# A nanobody against an Aquificota DUF1858 protein

The binder covers a mostly helical surface on a DUF1858 domain-containing protein from Aquificota, where acidic side chains mix with arginines and hydrophobic residues.

Target sequence, possibly one domain of the protein: MVKMRITEDIKVFHLLEEYPESEEVVRKYFAYFYQNRLVDIALKRLSIKGAFNVLDIPQEKREQFFRELYEKLNLEMPRNNNIE

Starting nanobody: QVQLVESGGGSVQAGGSLRLSCAASGTDLYDYYIGWFRQAPGKEREGVAALRGATTITYYADSVKGRFTVSLDNAKNTVYLQMNSLKPEDTALYYCAATSDYIRYPLRPENYNYWGQGTQVTVSA

The two are predicted to dock like this:
């Protein structure tokens, strides 16, 4: 099931390519890019961390993003810092 | 209401090329997965290629990788399947399909809600 380590340093495009179903969570947190039809441009270049920074996403929501992402992908989070 | 109309099917010799078109009406395909599926006589319908409109990410069955290319023309709201280096094994009724759901396996036909009527592709030896 798990093929790659999901960390904030991976590109959003790679996440979407490897786990297409992750888009439900990605769209929820990165809605700005969808609303402005910038997804194919912005998310090919931005890591998850980069996208958070562009949208000024607060740390609590960044952590919630990863929790929701792991739940959606049916992955078990490591004990404390599954986000690298 | 979403309607999908395929065109471009026909007969061609092995090694030849065809381009299928799938024109959509009733919605913008940006928020959709759009897939090409095929069914040969006596076989189950199988995924060939798919594209997610918003991301432009594409997916291909192993049997067609390097030979087929799926693409979207947003201005015409039309998805294309360019089929090169055609083989007799590619002979089938080809369908265009779409869904707005978030799906895990874009090449699985059970994930798609809207279907065209199909266009026949026949590849002779």
């Amino acid at each position: 099931m798990v093929k790659m380590r999901i960390t904030e340093d991976i590109k959003v495009f790679h996440l979407l390519e490897e786990y297409p179903e992750s888009e439900e969570v990605v769209r929820k947190y990165f809605a700005y890019f969808y609303q402005n039809r910038l997804v194919d441009i912005a998310l090919k270049r931005l890591s998850i961390k980069g996208a958070f920074n562009v949208l000024d996403i607060p740390q609590e929501k960044r952590e919630q993003f990863f929790r929701e992402l792991y739940e959606k992908l049916n992955l078990e989070m490591p004990r404390n810092n599954n986000i690298e | 209401q979403v309607q999908l109309v395929e065109s471009g099917g026909g007969s061609v010799q092995a090694g030849g090329s065809l381009r299928l078109s799938c024109a959509a009406s009733g919605t913008d395909l940006y928020d959709y997965y759009i897939g090409w599926f095929r069914q040969a006589p006596g076989k189950e319908r199988e995924g060939v290629a798919a594209l997610r409109g918003a991301t432009t990410i594409t997916y291909y069955a192993d049997s067609v990788k390097g030979r087929f290319t799926v693409s979207l023309d947003n201005a015409k709201n039309t998805v294309y399947l360019q089929m090169n280096s055609l083989k007799p094994e590619d002979t089938a009724l080809y369908y265009c399909a779409a869904t707005s759901d978030y799906i895990r396996y874009p090449l699985r036909p059970e994930n798609y809600n809207y279907w065209g009527q199909g266009t026949q592709v026949t590849v002779s030896a």

Residues are numbered sequentially along each chain, not by an antibody scheme. Every structure and binding outcome here is computed, not measured.

At the start, the binder's CDR1 meets target Arg27 and Arg37. CDR2 reaches across Phe13, Leu16, Glu17, Pro20, Glu23, Tyr34 and Asp40, while CDR3 lies along Pro20, Glu21, Glu23 and Glu24. Each trial mutates the incumbent, the best design so far, and is compared with it.

## 1. Ile103Leu

The Ile103Leu variant is predicted to be an improved binder and becomes the incumbent. This CDR3 residue keeps its backbone-to-backbone hydrogen bond with target Glu21. Elsewhere, binder Tyr30 gains a hydrogen bond to the backbone of target Tyr34, and binder Thr55 settles against target Phe13. Moving the side chain's branch point may subtly reseat the loops.

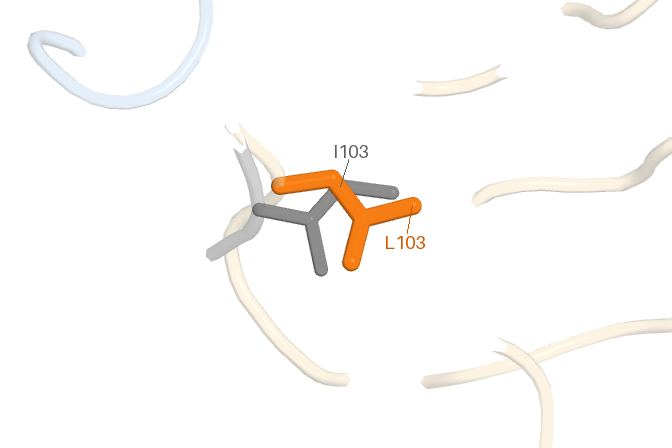
Ile103Leu, with no target residue near enough to draw; close-ups show the old side chain in gray, the new in orange and target residues in blue. Here and below, any dashes link polar atoms that lie close in one sampled model; the discussion ignores those that don't recur across predictions.

## 2. Asp28Tyr

With Asp28Tyr, the binder is expected to bind less tightly. The CDR1 aspartate forms a salt bridge with target Arg37, whereas the neutral tyrosine finds no lasting contact. Losing the charge pair is the likely cost.

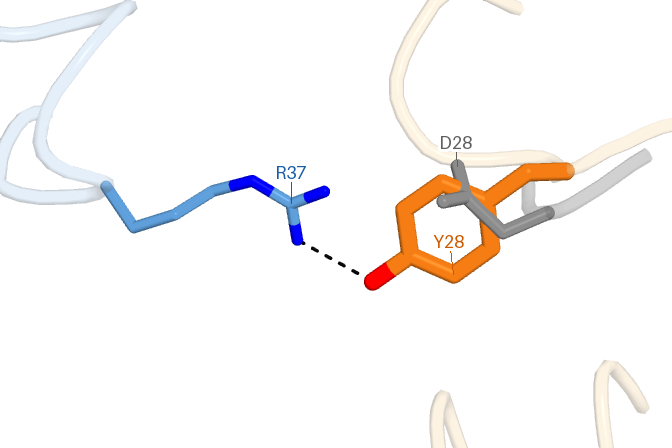
Asp28Tyr beside target Arg37.

## 3. Arg52Gly

Modeling suggests that Arg52Gly costs the binder much of its affinity. In CDR2, Arg52 forms a salt bridge with target Glu23, despite lying near the like-charged Arg27. Glycine cannot supply that bridge, and the variant has no reliable docked position, so the arginine may be an anchor.

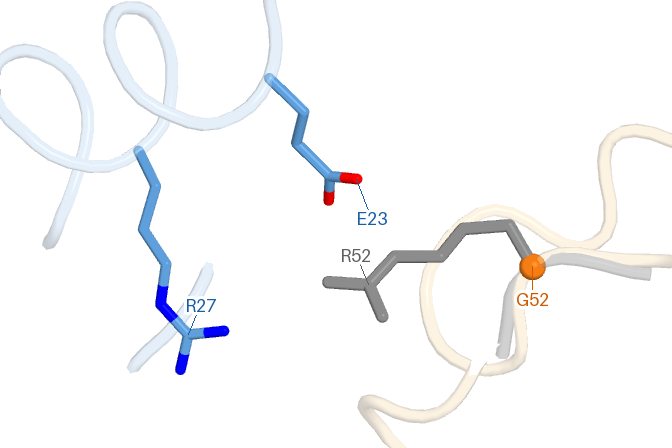
Arg52Gly overlaid on the incumbent's pose, with target Glu23 and Arg27.

## 4. Asp31Ser

In the Asp31Ser variant, predicted binding is weaker than in the incumbent. This CDR1 position still reaches target Arg27, but a hydrogen bond replaces the salt bridge. A neutral hydroxyl appears to be a poorer partner for arginine than a carboxylate.

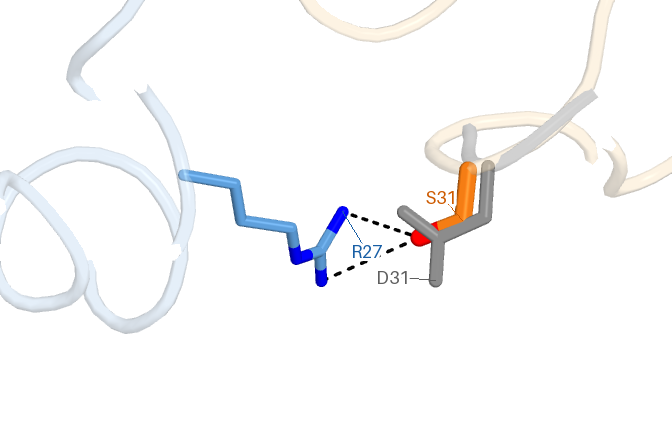
Asp31Ser beside target Arg27.

## 5. Ala54Thr

Ala54Thr yields a better binder in the prediction and is carried forward. The CDR2 alanine rests against target Tyr34. Threonine keeps that contact and adds a hydrogen bond to target Glu23. Having both a methyl and a hydroxyl probably suits a spot between an aromatic ring and an acid.

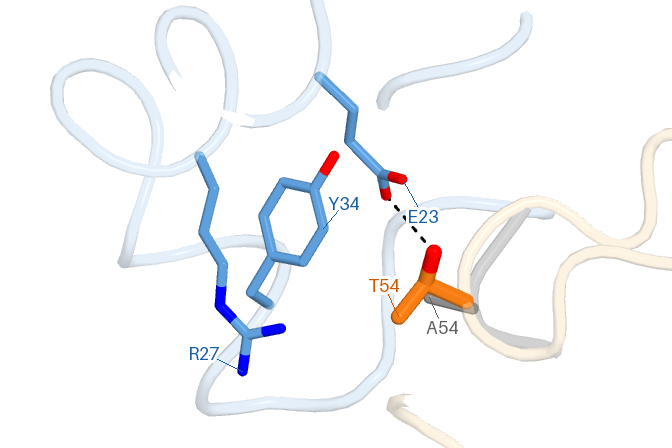
Ala54Thr with target Glu23, Arg27 and Tyr34.

## 6. Tyr30Ser + Arg52Lys

With Tyr30Ser + Arg52Lys, binding is expected to be far weaker. In the incumbent, Tyr30 lies against target Arg37 and Arg52 pairs with target Glu23; the variant cannot be placed with confidence. Serine removes a ring, and lysine keeps the charge but lacks arginine's reach and forked tip. Either change could be responsible.

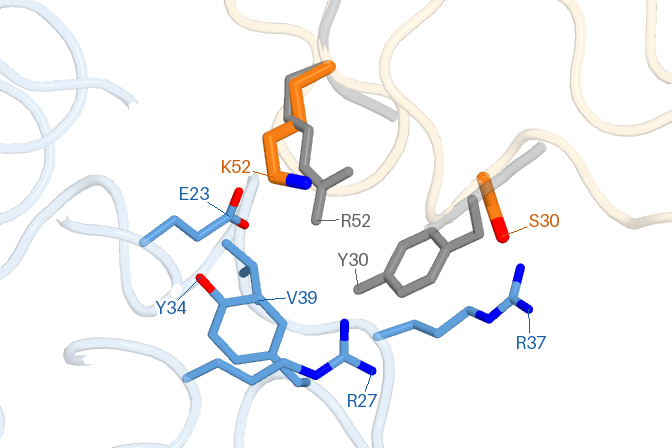
Tyr30Ser + Arg52Lys overlaid on the incumbent's pose, with target Glu23, Arg27, Tyr34, Arg37 and Val39.

## 7. Tyr59Lys

Upon Tyr59Lys, the modeled affinity falls sharply. The CDR2 tyrosine sits against target Pro20, while lysine holds no stable contact. CDR3 also loses the Leu103 hydrogen bond and Arg104 packing with target Glu21, along with Pro106's contact with target Pro20. The ring may therefore support the neighboring loop as well.

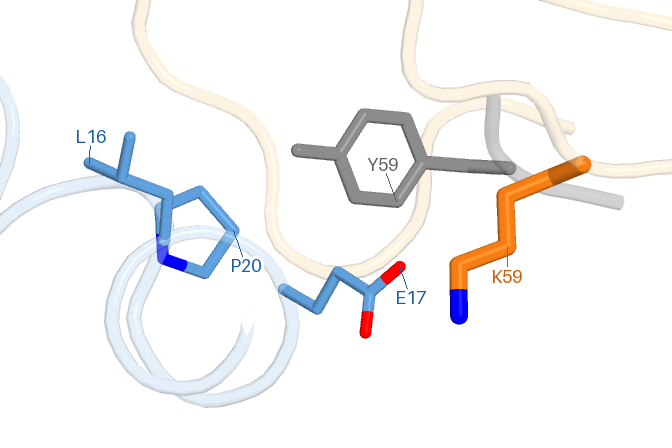
Tyr59Lys with target Leu16, Glu17 and Pro20.

## 8. Leu103Pro

The Leu103Pro variant has a weaker computed association than the incumbent. The backbone hydrogen bond to target Glu21 disappears, and proline only grazes target Pro20. Its ring restricts the backbone and removes the amide hydrogen, either of which could disturb that bond.

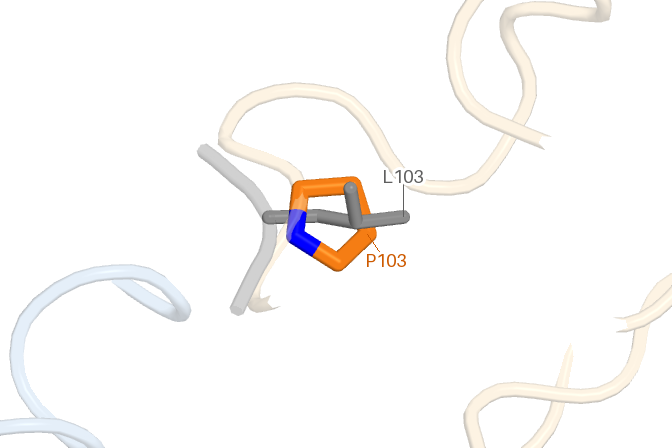
Leu103Pro, with no target residue near enough to draw.

## 9. Tyr33Ile + Thr54Asp

The predicted verdict on Tyr33Ile + Thr54Asp is a severely impaired binder. Tyr33 in CDR1 only brushes target Pro20 and Glu23, while Thr54 engages target Glu23 and Tyr34. The variant has no dependable pose. Aspartate could repel Glu23, and losing the ring at 33 could unsettle the loops, but the two effects cannot be separated.

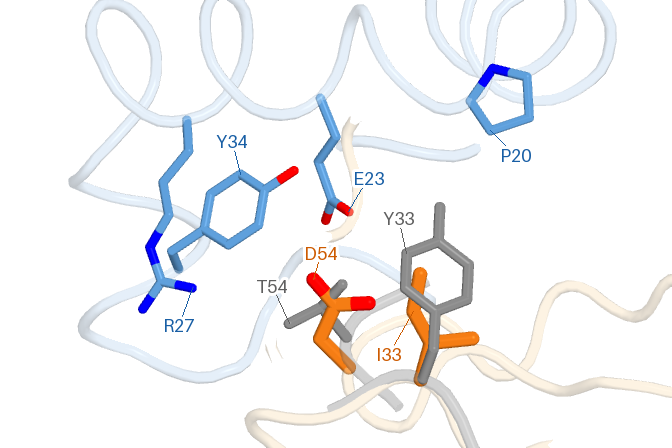
Tyr33Ile + Thr54Asp overlaid on the incumbent's pose, with target Pro20, Glu23, Arg27 and Tyr34.

## 10. Tyr33Trp + Thr56Arg

With Tyr33Trp + Thr56Arg, the binder is expected to bind more tightly, and both mutations join the incumbent. The larger tryptophan presses against target Pro20, which tyrosine only skims. In CDR2, Arg56 contacts target Asp40 as threonine does; its charge may suit that acid, though no salt bridge appears. Binder Tyr59 also gains a hydrogen bond to the backbone of target Glu17. The credit belongs to the pair.

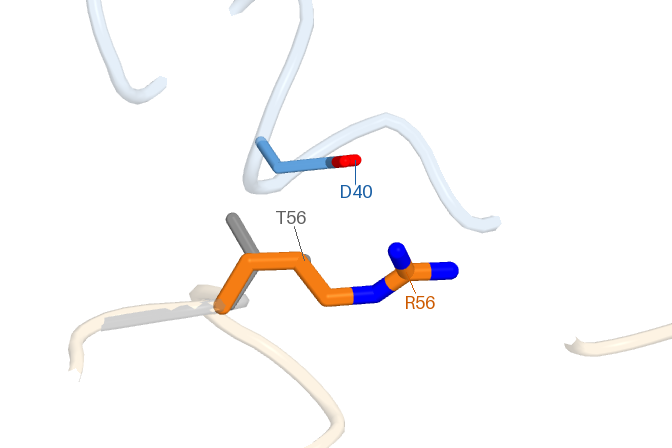
Thr56Arg beside target Asp40.

## 11. Leu103Lys

Modeling suggests that the binder loses affinity with Leu103Lys. Lysine gives up the backbone hydrogen bond to target Glu21 and makes only glancing contact with it and Pro20. New packing of binder Tyr102 on target Glu21, and of binder Arg104 on target Tyr19, apparently does not compensate. Nearby acids alone do not make a positive charge useful.

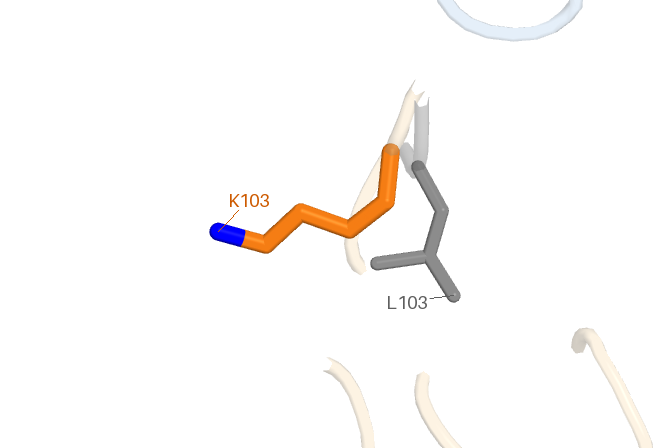
Leu103Lys, with no target residue near enough to draw.

## 12. Tyr30Trp

In the Tyr30Trp variant, predicted binding is about as strong as in the incumbent, which stays. Tryptophan preserves the packing against target Arg37 and also lies against target Tyr34. Either ring seems adequate, and the extra surface brings no clear benefit.

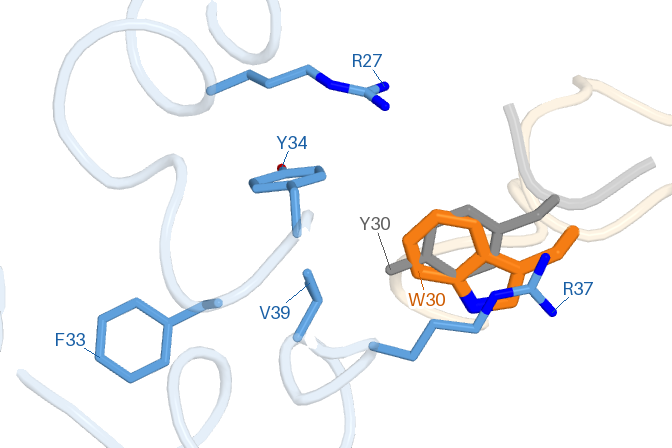
Tyr30Trp with target Arg27, Phe33, Tyr34, Arg37 and Val39.

## 13. Leu103Asn

Leu103Asn is predicted to impair the binder. Asparagine is near leucine in size but polar, and it too loses the backbone hydrogen bond to target Glu21, only skimming that residue and Pro20. Since just leucine and isoleucine keep the bond, a branched hydrophobic side chain may hold this backbone in position.

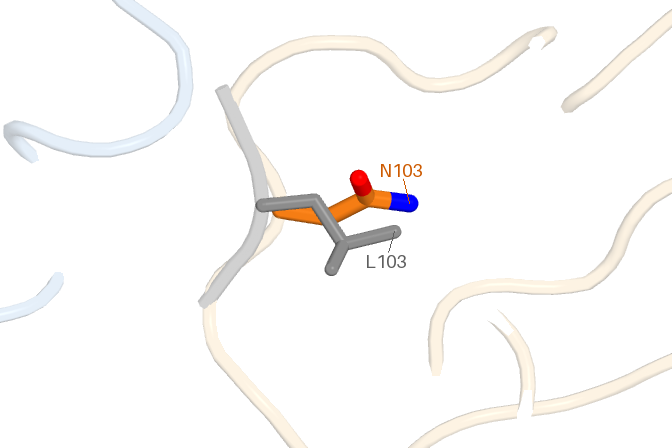
Leu103Asn, with no target residue near enough to draw.

## 14. Tyr30Pro + Leu103Ile

With Tyr30Pro + Leu103Ile, a looser hold on the target is expected. Isoleucine keeps the backbone bond to target Glu21, but proline loses position 30's contact with target Arg37. The binder's Asp28 bridge to Arg37 and its Arg56 contact with target Asp40 also vanish. Proline may distort CDR1, although the return to isoleucine, less favored in trial 1, could contribute.

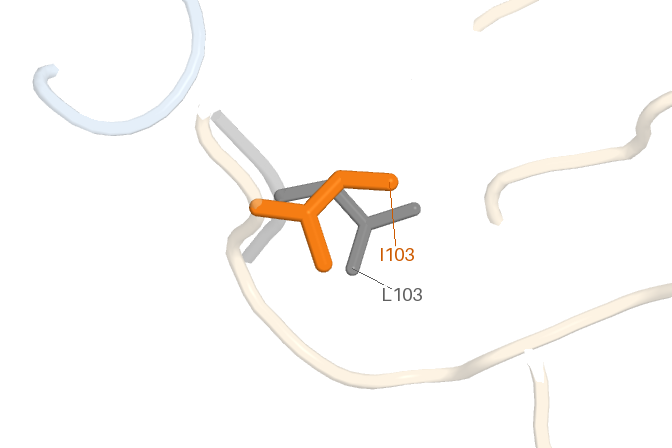
Leu103Ile, with no target residue near enough to draw.

## 15. Arg52Ser

Upon Arg52Ser, the computed affinity drops steeply. Serine is short and uncharged, so it cannot reproduce the salt bridge to target Glu23, and no trustworthy pose emerges. As with glycine, removing the positive charge near target Arg27 does not appear to repay the loss.

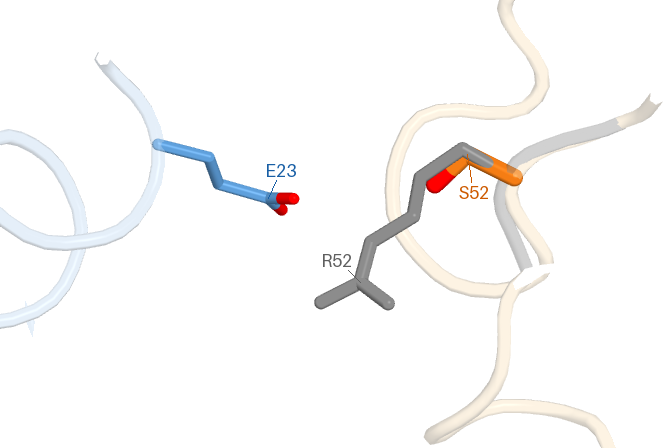
Arg52Ser overlaid on the incumbent's pose, with target Glu23.

## 16. Thr55Met

In the Thr55Met variant, predicted binding is much weaker than in the incumbent. The CDR2 threonine rests on target Phe13. Methionine instead reaches target Leu16, Val39, Leu43 and Lys44, with a backbone hydrogen bond to Lys44. These contacts look favorable and do not explain the result; accommodating the longer side chain may displace the loop.

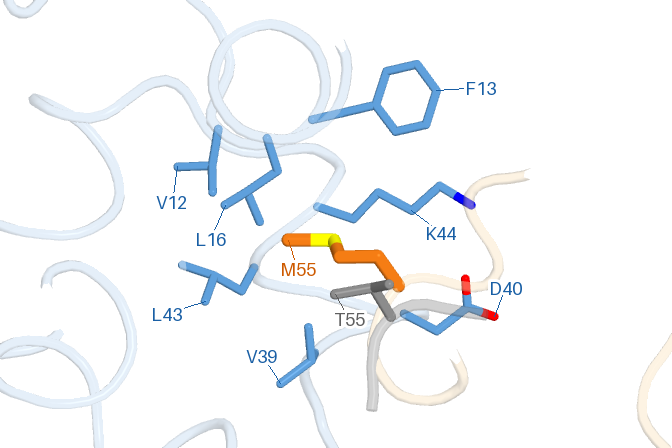
Thr55Met with target Val12, Phe13, Leu16, Val39, Asp40, Leu43 and Lys44.

## 17. Tyr102Val

The prediction for Tyr102Val is a poorer binder. The CDR3 tyrosine lies across target Glu23 and Glu24, whereas valine touches Glu21 and Glu24. The smaller side chain probably covers this stretch of helix less well.

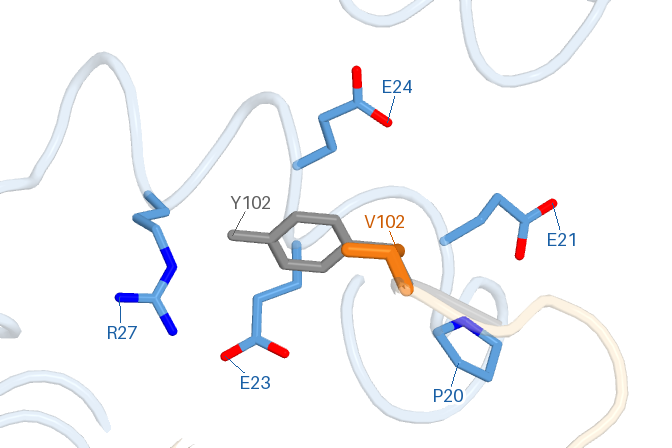
Tyr102Val with target Pro20, Glu21, Glu23, Glu24 and Arg27.

## 18. Tyr30Glu

With Tyr30Glu, the binder is expected to bind less tightly. Glutamate replaces ring packing on target Arg37 with a salt bridge. That arginine already has binder Asp28 as a partner, so a second acid may offer less than an aromatic face, consistent with tryptophan being tolerated here.

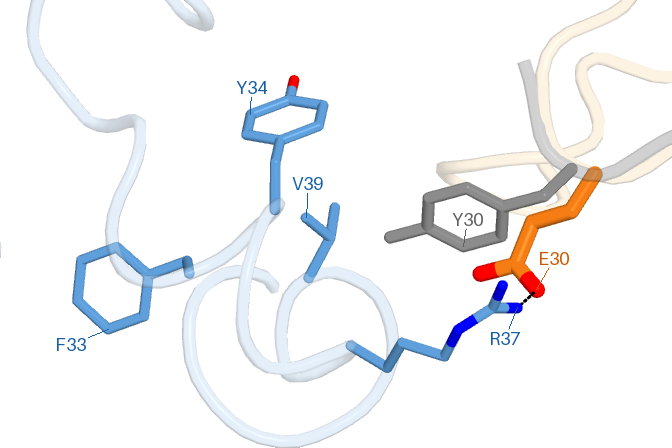
Tyr30Glu with target Phe33, Tyr34, Arg37 and Val39.

## The resulting design

The best design is the incumbent from trial 10, carrying Tyr33Trp + Ala54Thr + Thr56Arg + Ile103Leu. It is predicted to bind far better than the starting nanobody, and its interface is modeled with confidence.

Final sequence: QVQLVESGGGSVQAGGSLRLSCAASGTDLYDYWIGWFRQAPGKEREGVAALRGTTRITYYADSVKGRFTVSLDNAKNTVYLQMNSLKPEDTALYYCAATSDYLRYPLRPENYNYWGQGTQVTVSA

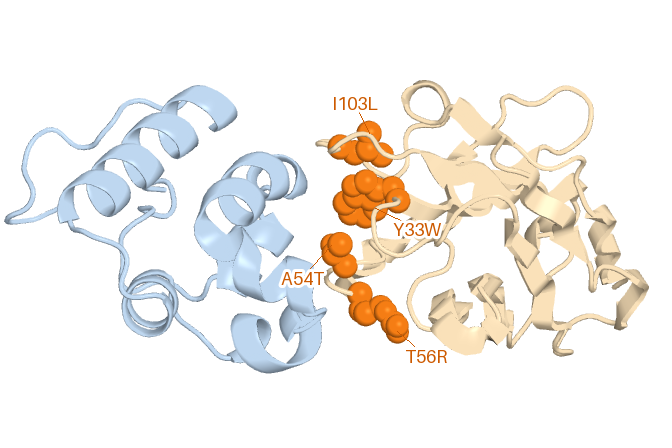
The final complex, with the target in pale blue, the binder in pale orange and side chains that differ from the start as orange spheres.

## What this target wants

The predictions favor specific charge pairs: binder Arg52 with target Glu23 above all, then Asp28 with target Arg37 and Asp31 with target Arg27. Binder Arg104 also pairs with target Glu21, and Ile57 covers target Phe13, Leu16 and Glu17, but neither position is varied.

Around these, they favor aromatic side chains on the binder: tyrosine or tryptophan at 30 against Arg37, Tyr59 by Glu17 and Pro20, and Tyr102 over Glu23 and Glu24. Threonine suits 54, between Glu23 and Tyr34, and 55, against Phe13. Leucine is preferred at 103, where the backbone bonds to Glu21. Trp33 on Pro20 and Arg56 on Asp40 are supported only together.

They disfavor small residues at 52, neutral replacements for the CDR1 aspartates, trading away the rings at 30, 59 or 102, methionine at 55, and proline or polar residues at 103. An added contact or charge pair is not enough if it costs one that already holds the loops in place.